The target was an ANTAR domain-containing protein from Frankia, and the sequence used may represent just one domain of it. Its binding site was a broad, mostly helical surface on which hydrophobic side chains lay among arginines and acidic residues, with loops contributing at the edges.

Target sequence: MMLSDLRAAGAASVAPAAGLFLPELHHRRDIGLDLDQVNGLADLCHSFTQQRAEISARMTRLAGELLAGLLNGRVCDDGDREALTAHAETRGTLFADAENLMISMLAQGYRLLSWEQIDRALKVRRGQTSAGLDTVAEAMSADLAAPVRL

The starting design was a 92-residue minibinder that met this surface with two helices: MSIEEDIKKEWKVIELKYKIIEKLKKELYKLIEEYFKLKEKGKDSDENDEELSELKERISKLWDKVESEDFDVHWEMVEYLILAYFRRRRRR

Predicted complex (target, then binder):
Amino acid sequence: MMLSDLRAAGAASVAPAAGLFLPELHHRRDIGLDLDQVNGLADLCHSFTQQRAEISARMTRLAGELLAGLLNGRVCDDGDREALTAHAETRGTLFADAENLMISMLAQGYRLLSWEQIDRALKVRRGQTSAGLDTVAEAMSADLAAPVRL
Amino acid sequence: MSIEEDIKKEWKVIELKYKIIEKLKKELYKLIEEYFKLKEKGKDSDENDEELSELKERISKLWDKVESEDFDVHWEMVEYLILAYFRRRRRR
């Protein structure tokens, strides 16, 4: 698989959180980024990746705790209802943390750029998405039709 | 192609991801139902303990997959909404 194929598949569109500013960093010449801007976006990408991993790990632990409780069949007294309520509140907090992290990182990254650079970055992301949409949709449609595999 | 058409196409990919997650959830619910049926059958013995353990492992794997992909789609959906907002405002 060629690097251009990965870009065309819409890495920012399909798995954007793995590398929040990868389209901008990959197309830095077309956008006209200087070295300080490249370093700044790379630092934010590193920070985002680390913080996303931390939030996702908390979600995984929470999901595992709920499953264990469900399969053990102890959901019938006031203590269990309080635990389920606390679980739901914690899950909601993690979703909000994810939203706030994404907003914060995108705002910080685009604050490093001029308006002209932001326009080019958005154009790069649009071109990348358009080129990859049919490929991604085709793969996902095949996945949707296939039996579930564990 | 217009910005609005591009935004609609991008949403279609997210919509497909949610459909795949829903399909996985349906399979997960079937496995959980099978687990409790089998558990009830072997309530007074350990006859089905190996089969229950295998089914529990399959449920755990699918549960982890469903929760992980659901949260990953949330990250993508939020990014999409923020970028769509910037695209519409930049048209002015």
């Amino acid at each position: 698989m060629m690097l251009s194929d990965l870009r065309a598949a819409g890495a920012a569109s399909v798995a954007p959180a793995a590398g929040l500013f990868l389209p901008e960093l990959h197309h830095r010449r077309d956008i006209g980024l200087d070295l300080d801007q490249v370093n700044g976006l790379a630092d934010l990408c590193h920070s985002f990746t680390q913080q996303r991993a931390e939030i996702s790990a908390r979600m995984t632990r929470l999901a595992g705790e709920l499953l264990a409780g469900l399969l053990n069949g102890r959901v019938c007294d006031d203590g269990d209802r309080e635990a389920l309520t606390a679980h739901a509140e914690t899950r909601g907090t993690l979703f909000a943390d994810a939203e706030n992290l994404m907003i914060s990182m995108l705002a910080q990254g685009y604050r490093l750029l001029s308006w002209e650079q932001i326009d080019r970055a958005l154009k790069v992301r649009r071109g990348q998405t358009s080129a990859g949409l049919d490929t991604v949709a085709e793969a996902m449609s095949a996945d949707l039709a296939a039996p579930v595999r564990l | 192609m217009s910005i609005e058409e591009d935004i609609k196409k991008e949403w279609k990919v997210i919509e497909l991801k949610y459909k795949i997650i829903e399909k996985l959830k349906k399979e997960l619910y079937k496995l959980i139902e099978e687990y409790f049926k089998l558990k009830e059958k072997g309530k007074d013995s350990d006859e089905n303990d190996e089969e229950l353990s295998e089914l529990k492992e399959r449920i755990s794997k699918l549960w982890d997959k469903v929760e992980s992909e659901d949260f990953d789609v949330h990250w993508e959906m939020v990014e999409y909404l923020i970028l769509a907002y910037f695209r519409r405002r930049r048209r002015r």

All structures and effects on binding described here were computed with a model, and none was measured. Each step mutated the best design so far, called the reference, and was judged against it.

## Step 1: H74F

Predicted affinity rose with H74F, in the binder's second helix. His74 had rested against target Phe95 and Glu99 and made a hydrogen bond to the Phe95 backbone. Phe74 gave up that bond and lay against Phe95 and Ala98, suggesting that this hydrophobic patch suited a nonpolar ring better. Other contacts shifted too, with binder Trp75 gaining a hydrogen bond to target Ser56. The mutation was carried forward.

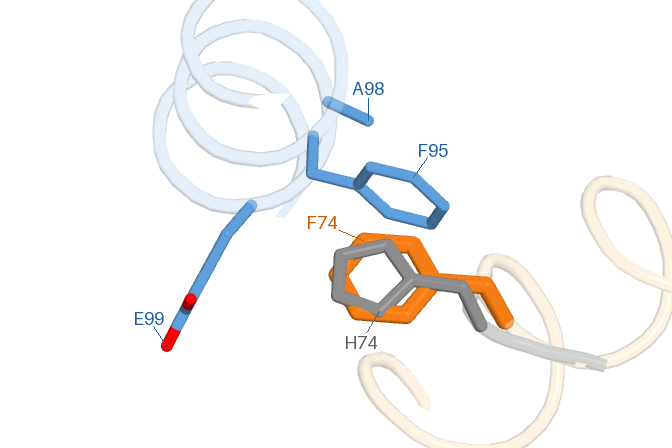
H74F beside target Phe95, Ala98 and Glu99, with the old side chain in gray, the new one in orange and target residues in blue. Throughout, dashed lines are the polar contacts of just the one model drawn; the text goes by what most predictions agree on, which may be fewer bonds.

## Step 2: L83D

L83D was computed to be strongly unfavorable. Leu83, in the second helix, had nestled against target Leu106, Tyr110 and Arg125, whereas the mutant could not be placed on the target with confidence. Burying a short, charged side chain among those residues was probably too costly, even with an arginine nearby. Leu83 stayed.

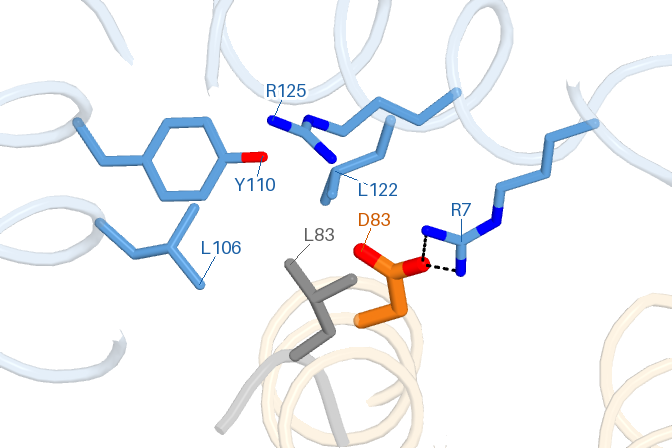
L83D with target Leu106, Tyr110, Leu122 and Arg125.

## Step 3: W63V

With W63V, predicted affinity fell. Trp63 of the second helix had covered target Ala63, Leu66 and Leu67 and donated a hydrogen bond to the Ala63 backbone. Valine reached only Leu67, so hydrophobic character alone apparently could not replace the indole's breadth and its NH group. The reference kept tryptophan.

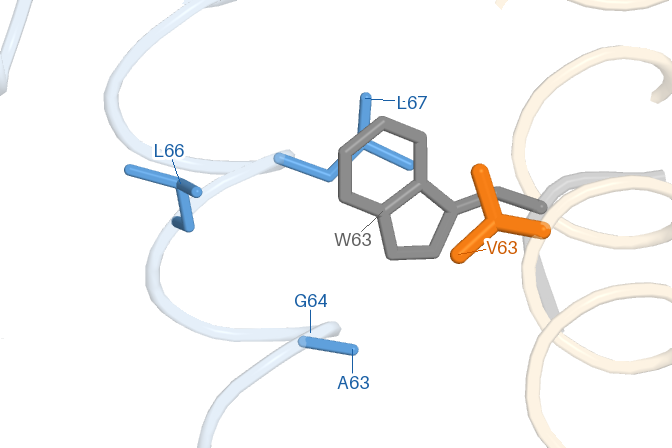
W63V with target Ala63, Leu66 and Leu67.

## Step 4: L62Q/E69Q

The pair L62Q/E69Q brought a steep fall in predicted affinity. In the binder's second helix, Leu62 had touched Leu150 at the target's C-terminus, and Glu69 had touched Leu3 near its N-terminus. Neither glutamine held a consistent contact. One mutation made a hydrophobic position polar and the other removed a charge, but their effects could not be separated. Both were dropped.

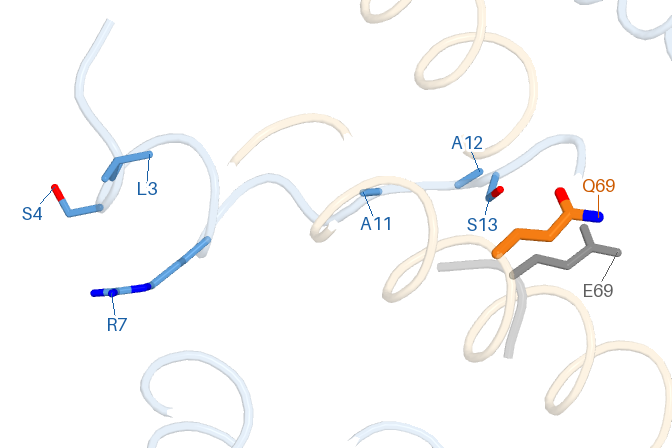
The E69Q position with nearby target residues, including Leu3, Ser4 and Arg7.

## Step 5: K9R

K9R left predicted affinity essentially unchanged. Lys9, in the first helix, had leaned on target Leu133, while arginine formed a salt bridge with Asp134 instead. The new ion pair may simply have offset the lost nonpolar contact. Lysine was retained.

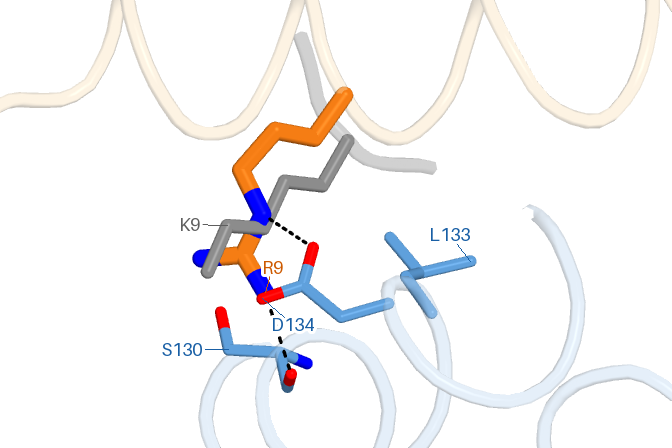
K9R with target Ser130, Leu133 and Asp134.

## Step 6: F86Y

F86Y was computed to be favorable. Near the end of the second helix, Phe86 had contacted target Tyr110, and Tyr86 touched both Tyr110 and Leu122. Tyrosine preserved the aromatic ring and may have fitted this spot a little more fully, although no hydrogen bond from its hydroxyl appeared to explain the gain. This design, H74F/F86Y, became the reference.

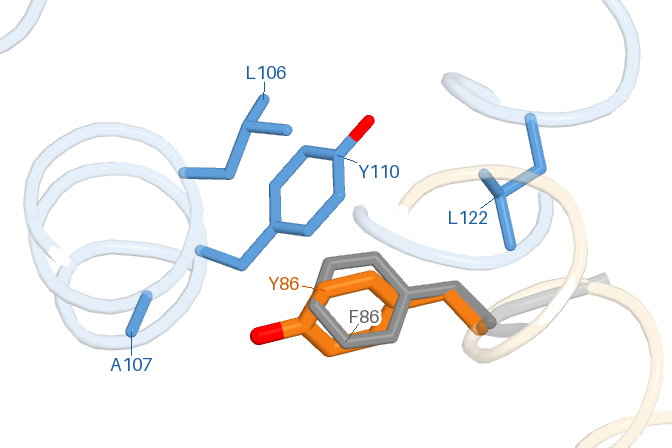
F86Y with target Leu106, Tyr110 and Leu122.

## Step 7: E10R

Predicted affinity fell sharply with E10R. Glu10 of the first helix had lain against target Thr129. Arginine kept that contact, reached Leu133 and formed hydrogen bonds to Thr129 and Ser130, so its own contacts did not explain the result. Elsewhere, binder Ile3 lost touch with target Arg126, and binder Trp75 lost its bond to target Ser56. Reversing the charge near the target's Arg125 and Arg126 may have cost more than the new bonds returned. The mutation was discarded.

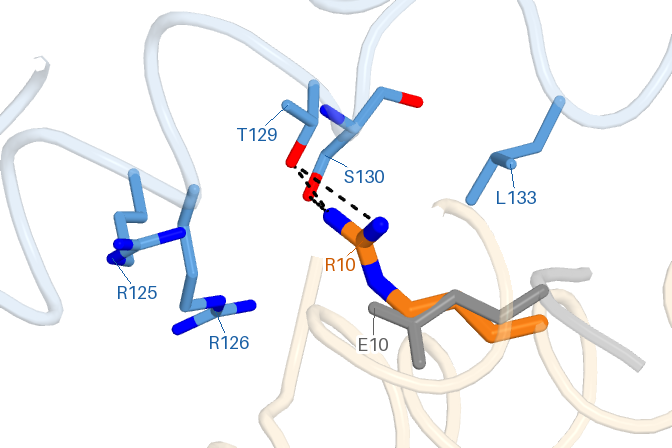
E10R with target Arg125, Arg126, Thr129, Ser130 and Leu133.

## Step 8: K9R

Tried on the reference that now carried Tyr86, K9R again made no appreciable difference to predicted affinity. Here binder Lys9 already touched target Leu133 and paired with Asp134, and arginine did the same. Either long, basic side chain seemed adequate, and the reference stood.

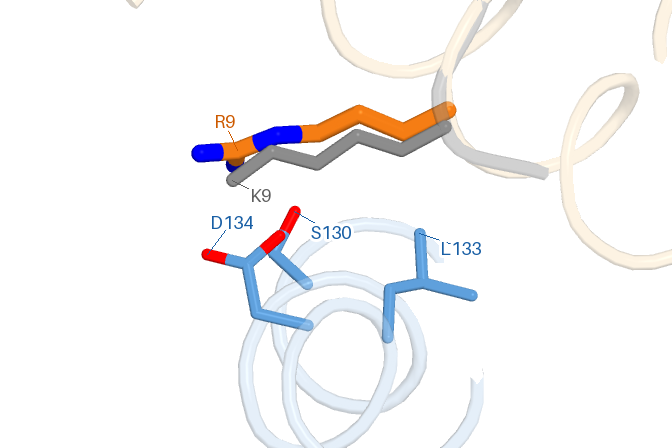
K9R alongside target Leu133 and Asp134.

## Step 9: I21V

I21V proved unfavorable in the calculation. Ile21, in the first helix, had touched target Leu3, and the shorter valine made no lasting contact. Binder Ile59 also lost target Leu67, and the bond between binder Trp75 and target Ser56 disappeared. These distant changes suggested that the side chain's shape influenced how the binder's helices sat. Isoleucine remained.

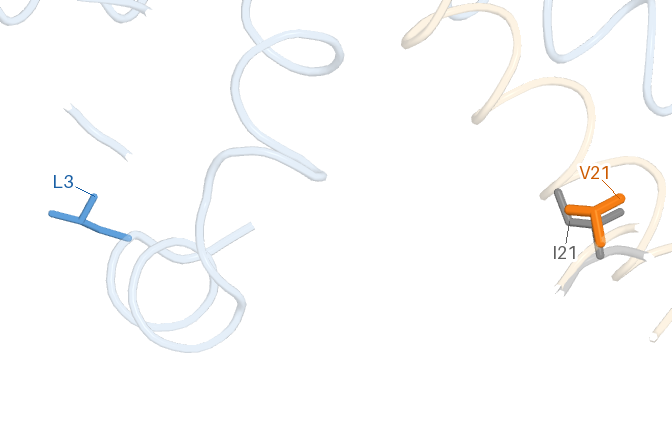
I21V with target Leu3.

## Step 10: V13A

A fall in predicted affinity followed V13A. From the first helix, Val13 had reached target Leu133, Val136 and Met140, but alanine touched only Leu133. Removing the branched methyl groups probably left this hydrophobic stretch underfilled. The mutation was not kept.

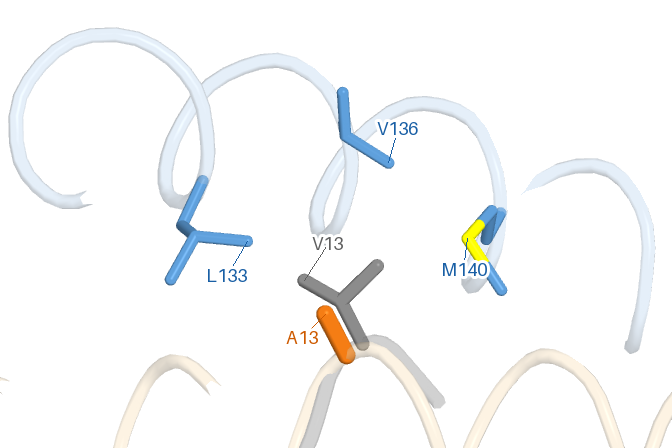
V13A with target Leu133, Val136 and Met140.

## Step 11: E79D/Y86L

E79D/Y86L was computed to be highly unfavorable. In the second helix, Glu79 had contacted target Met102 and formed a salt bridge with Arg125, while Tyr86 had lain against Tyr110 and Leu122. The double mutant yielded no reliable binding arrangement. Aspartate may have been too short for the salt bridge, and leucine may have been a poor substitute for the ring, but neither was tested alone. The reference was unchanged.

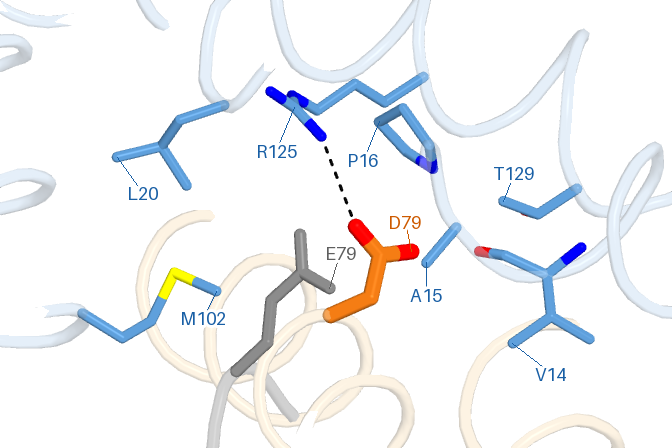
The E79D position with surrounding target residues, including Met102, Arg125 and Thr129.

## Step 12: F36H/R90M

Predicted affinity rose for F36H/R90M. In the first helix, His36 kept the contact that Phe36 had made with target Leu71 and added a hydrogen bond to the Leu70 backbone. At the end of the second helix, Arg90 had touched target Trp115 and Leu122 and paired with Asp119. Met90 gave up the salt bridge and lay against Trp115, Ile118 and Asp119, a partly hydrophobic setting that plausibly suited its flexible, uncharged chain.

Binder Ile32 also gained contacts with target Leu67 and Leu71. Against that, binder Leu62 lost target Leu150, and binder Lys25 came near the similarly charged target Arg91. The gain could not be assigned to either mutation, and both entered the reference.

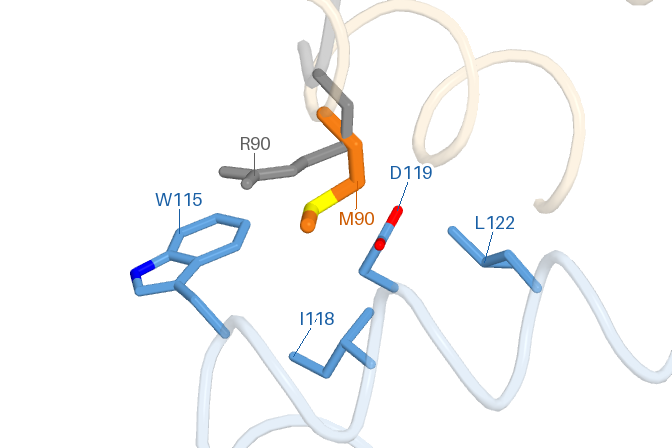
The R90M position with target Trp115, Ile118, Asp119 and Leu122.

## Step 13: I21F

I21F caused a large fall in predicted affinity. Neither Ile21 in this reference nor the phenylalanine consistently touched the target, so direct contacts offered no explanation. Elsewhere the changes were mixed: binder Ile32 lost target Leu67 and Leu71, while binder Leu62 regained target Leu150 and binder Trp75 reached target Met102. Since both a smaller and a larger residue had fared worse, isoleucine may have helped set the packing of the binder itself. It was retained.

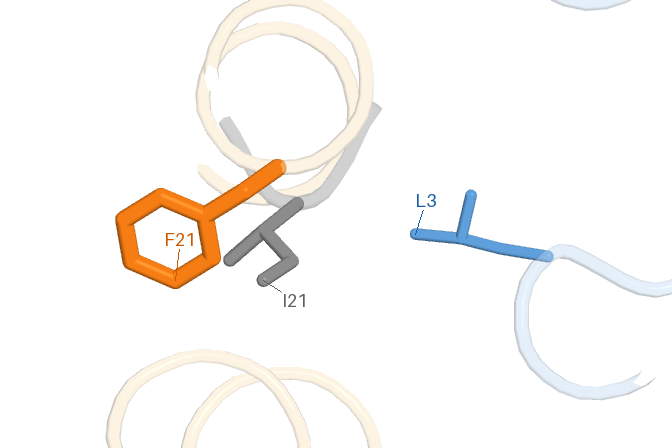
I21F with target Leu3.

## Step 14: D6V

Predicted affinity held about steady with D6V. Asp6, early in the first helix, had formed a salt bridge with target Arg126, and valine still touched that arginine without the charge pairing. Binder Glu10 gained a contact with target Leu133, and binder Glu69 a hydrogen bond to target Ser4. The salt bridge either contributed little or was compensated by these changes. Aspartate stayed.

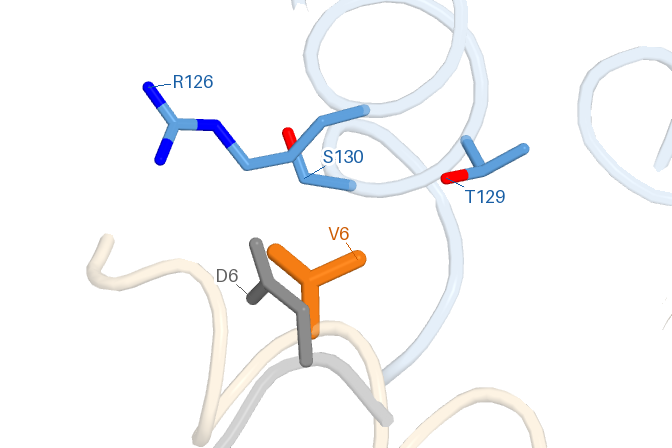
D6V with target Arg126, Thr129 and Ser130.

## Step 15: E27K

E27K was computed to be roughly neutral. Glu27 of the first helix had touched Val148 and Leu150 in the target's tail. With lysine, the binder shifted and position 27 met target Leu144 instead. Binder Lys9, Lys19 and Lys23 lost interactions with target Leu133, Leu144 and the Ala146 backbone, respectively, while binder Glu79 gained target Leu20. This region seemed to tolerate an alternative arrangement, and the mutation was not adopted.

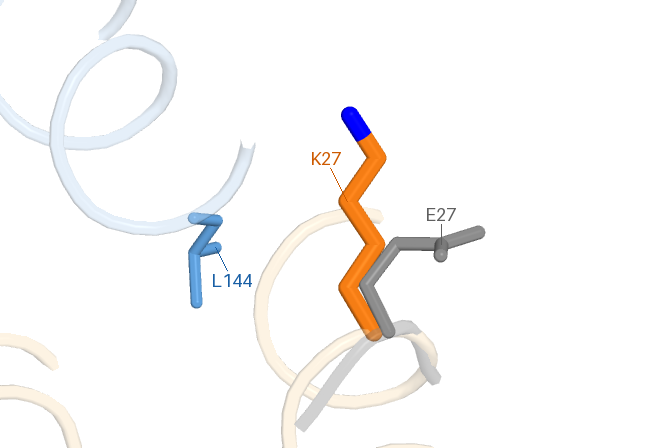
E27K with target Leu144, shown with the old binder laid onto the new pose.

## The resulting design

The best design overall came from step 12 and carried F36H/H74F/F86Y/R90M. Its predicted affinity was far above that of the start, and its interface was modelled with confidence.

Final sequence: MSIEEDIKKEWKVIELKYKIIEKLKKELYKLIEEYHKLKEKGKDSDENDEELSELKERISKLWDKVESEDFDVFWEMVEYLILAYYRRRMRR

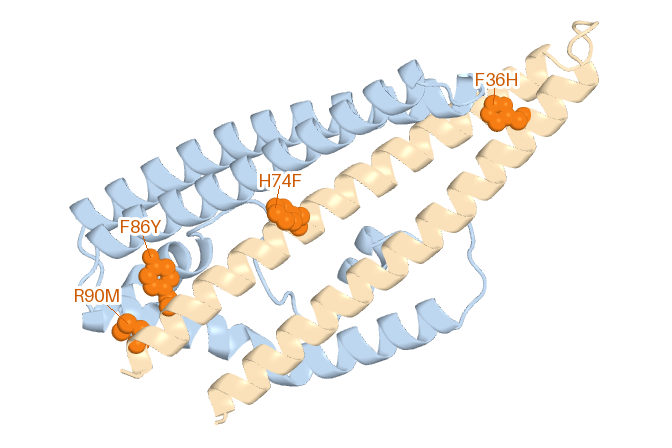
The whole final complex, with the target in pale blue, the binder in pale orange and the side chains that differ from the start as orange spheres.

## What the predictions favored

The predictions favored well-fitted hydrophobic and aromatic side chains along the binder's second helix: tryptophan at 63 over target Ala63, Leu66 and Leu67, phenylalanine at 74 against Phe95 and Ala98, leucine at 83 against Leu106 and Tyr110, and tyrosine at 86 beside Tyr110. Binder Phe71, Trp75, Val78 and Ile82 also made extensive contacts, flanked by salt bridges from binder Glu67 and Asp70 to target Arg91 and from binder Asp72 to target Arg52, but none of these positions was varied.

In the first helix, valine was preferred to alanine at 13, facing target Val136 and Met140, and isoleucine to valine or phenylalanine at 21. His36 and Met90 were favored as a pair, while positions 6, 9 and 27 tolerated the substitutions tried.

The calculations argued against shrinking binder residues 13 or 63, placing aspartate at 83, or putting arginine at 10 near the target's own arginines. They also disfavored L62Q/E69Q and E79D/Y86L as pairs. Extra hydrogen bonds or salt bridges did not by themselves ensure higher predicted affinity, and keeping the target's hydrophobic patches covered was the more dependable guide.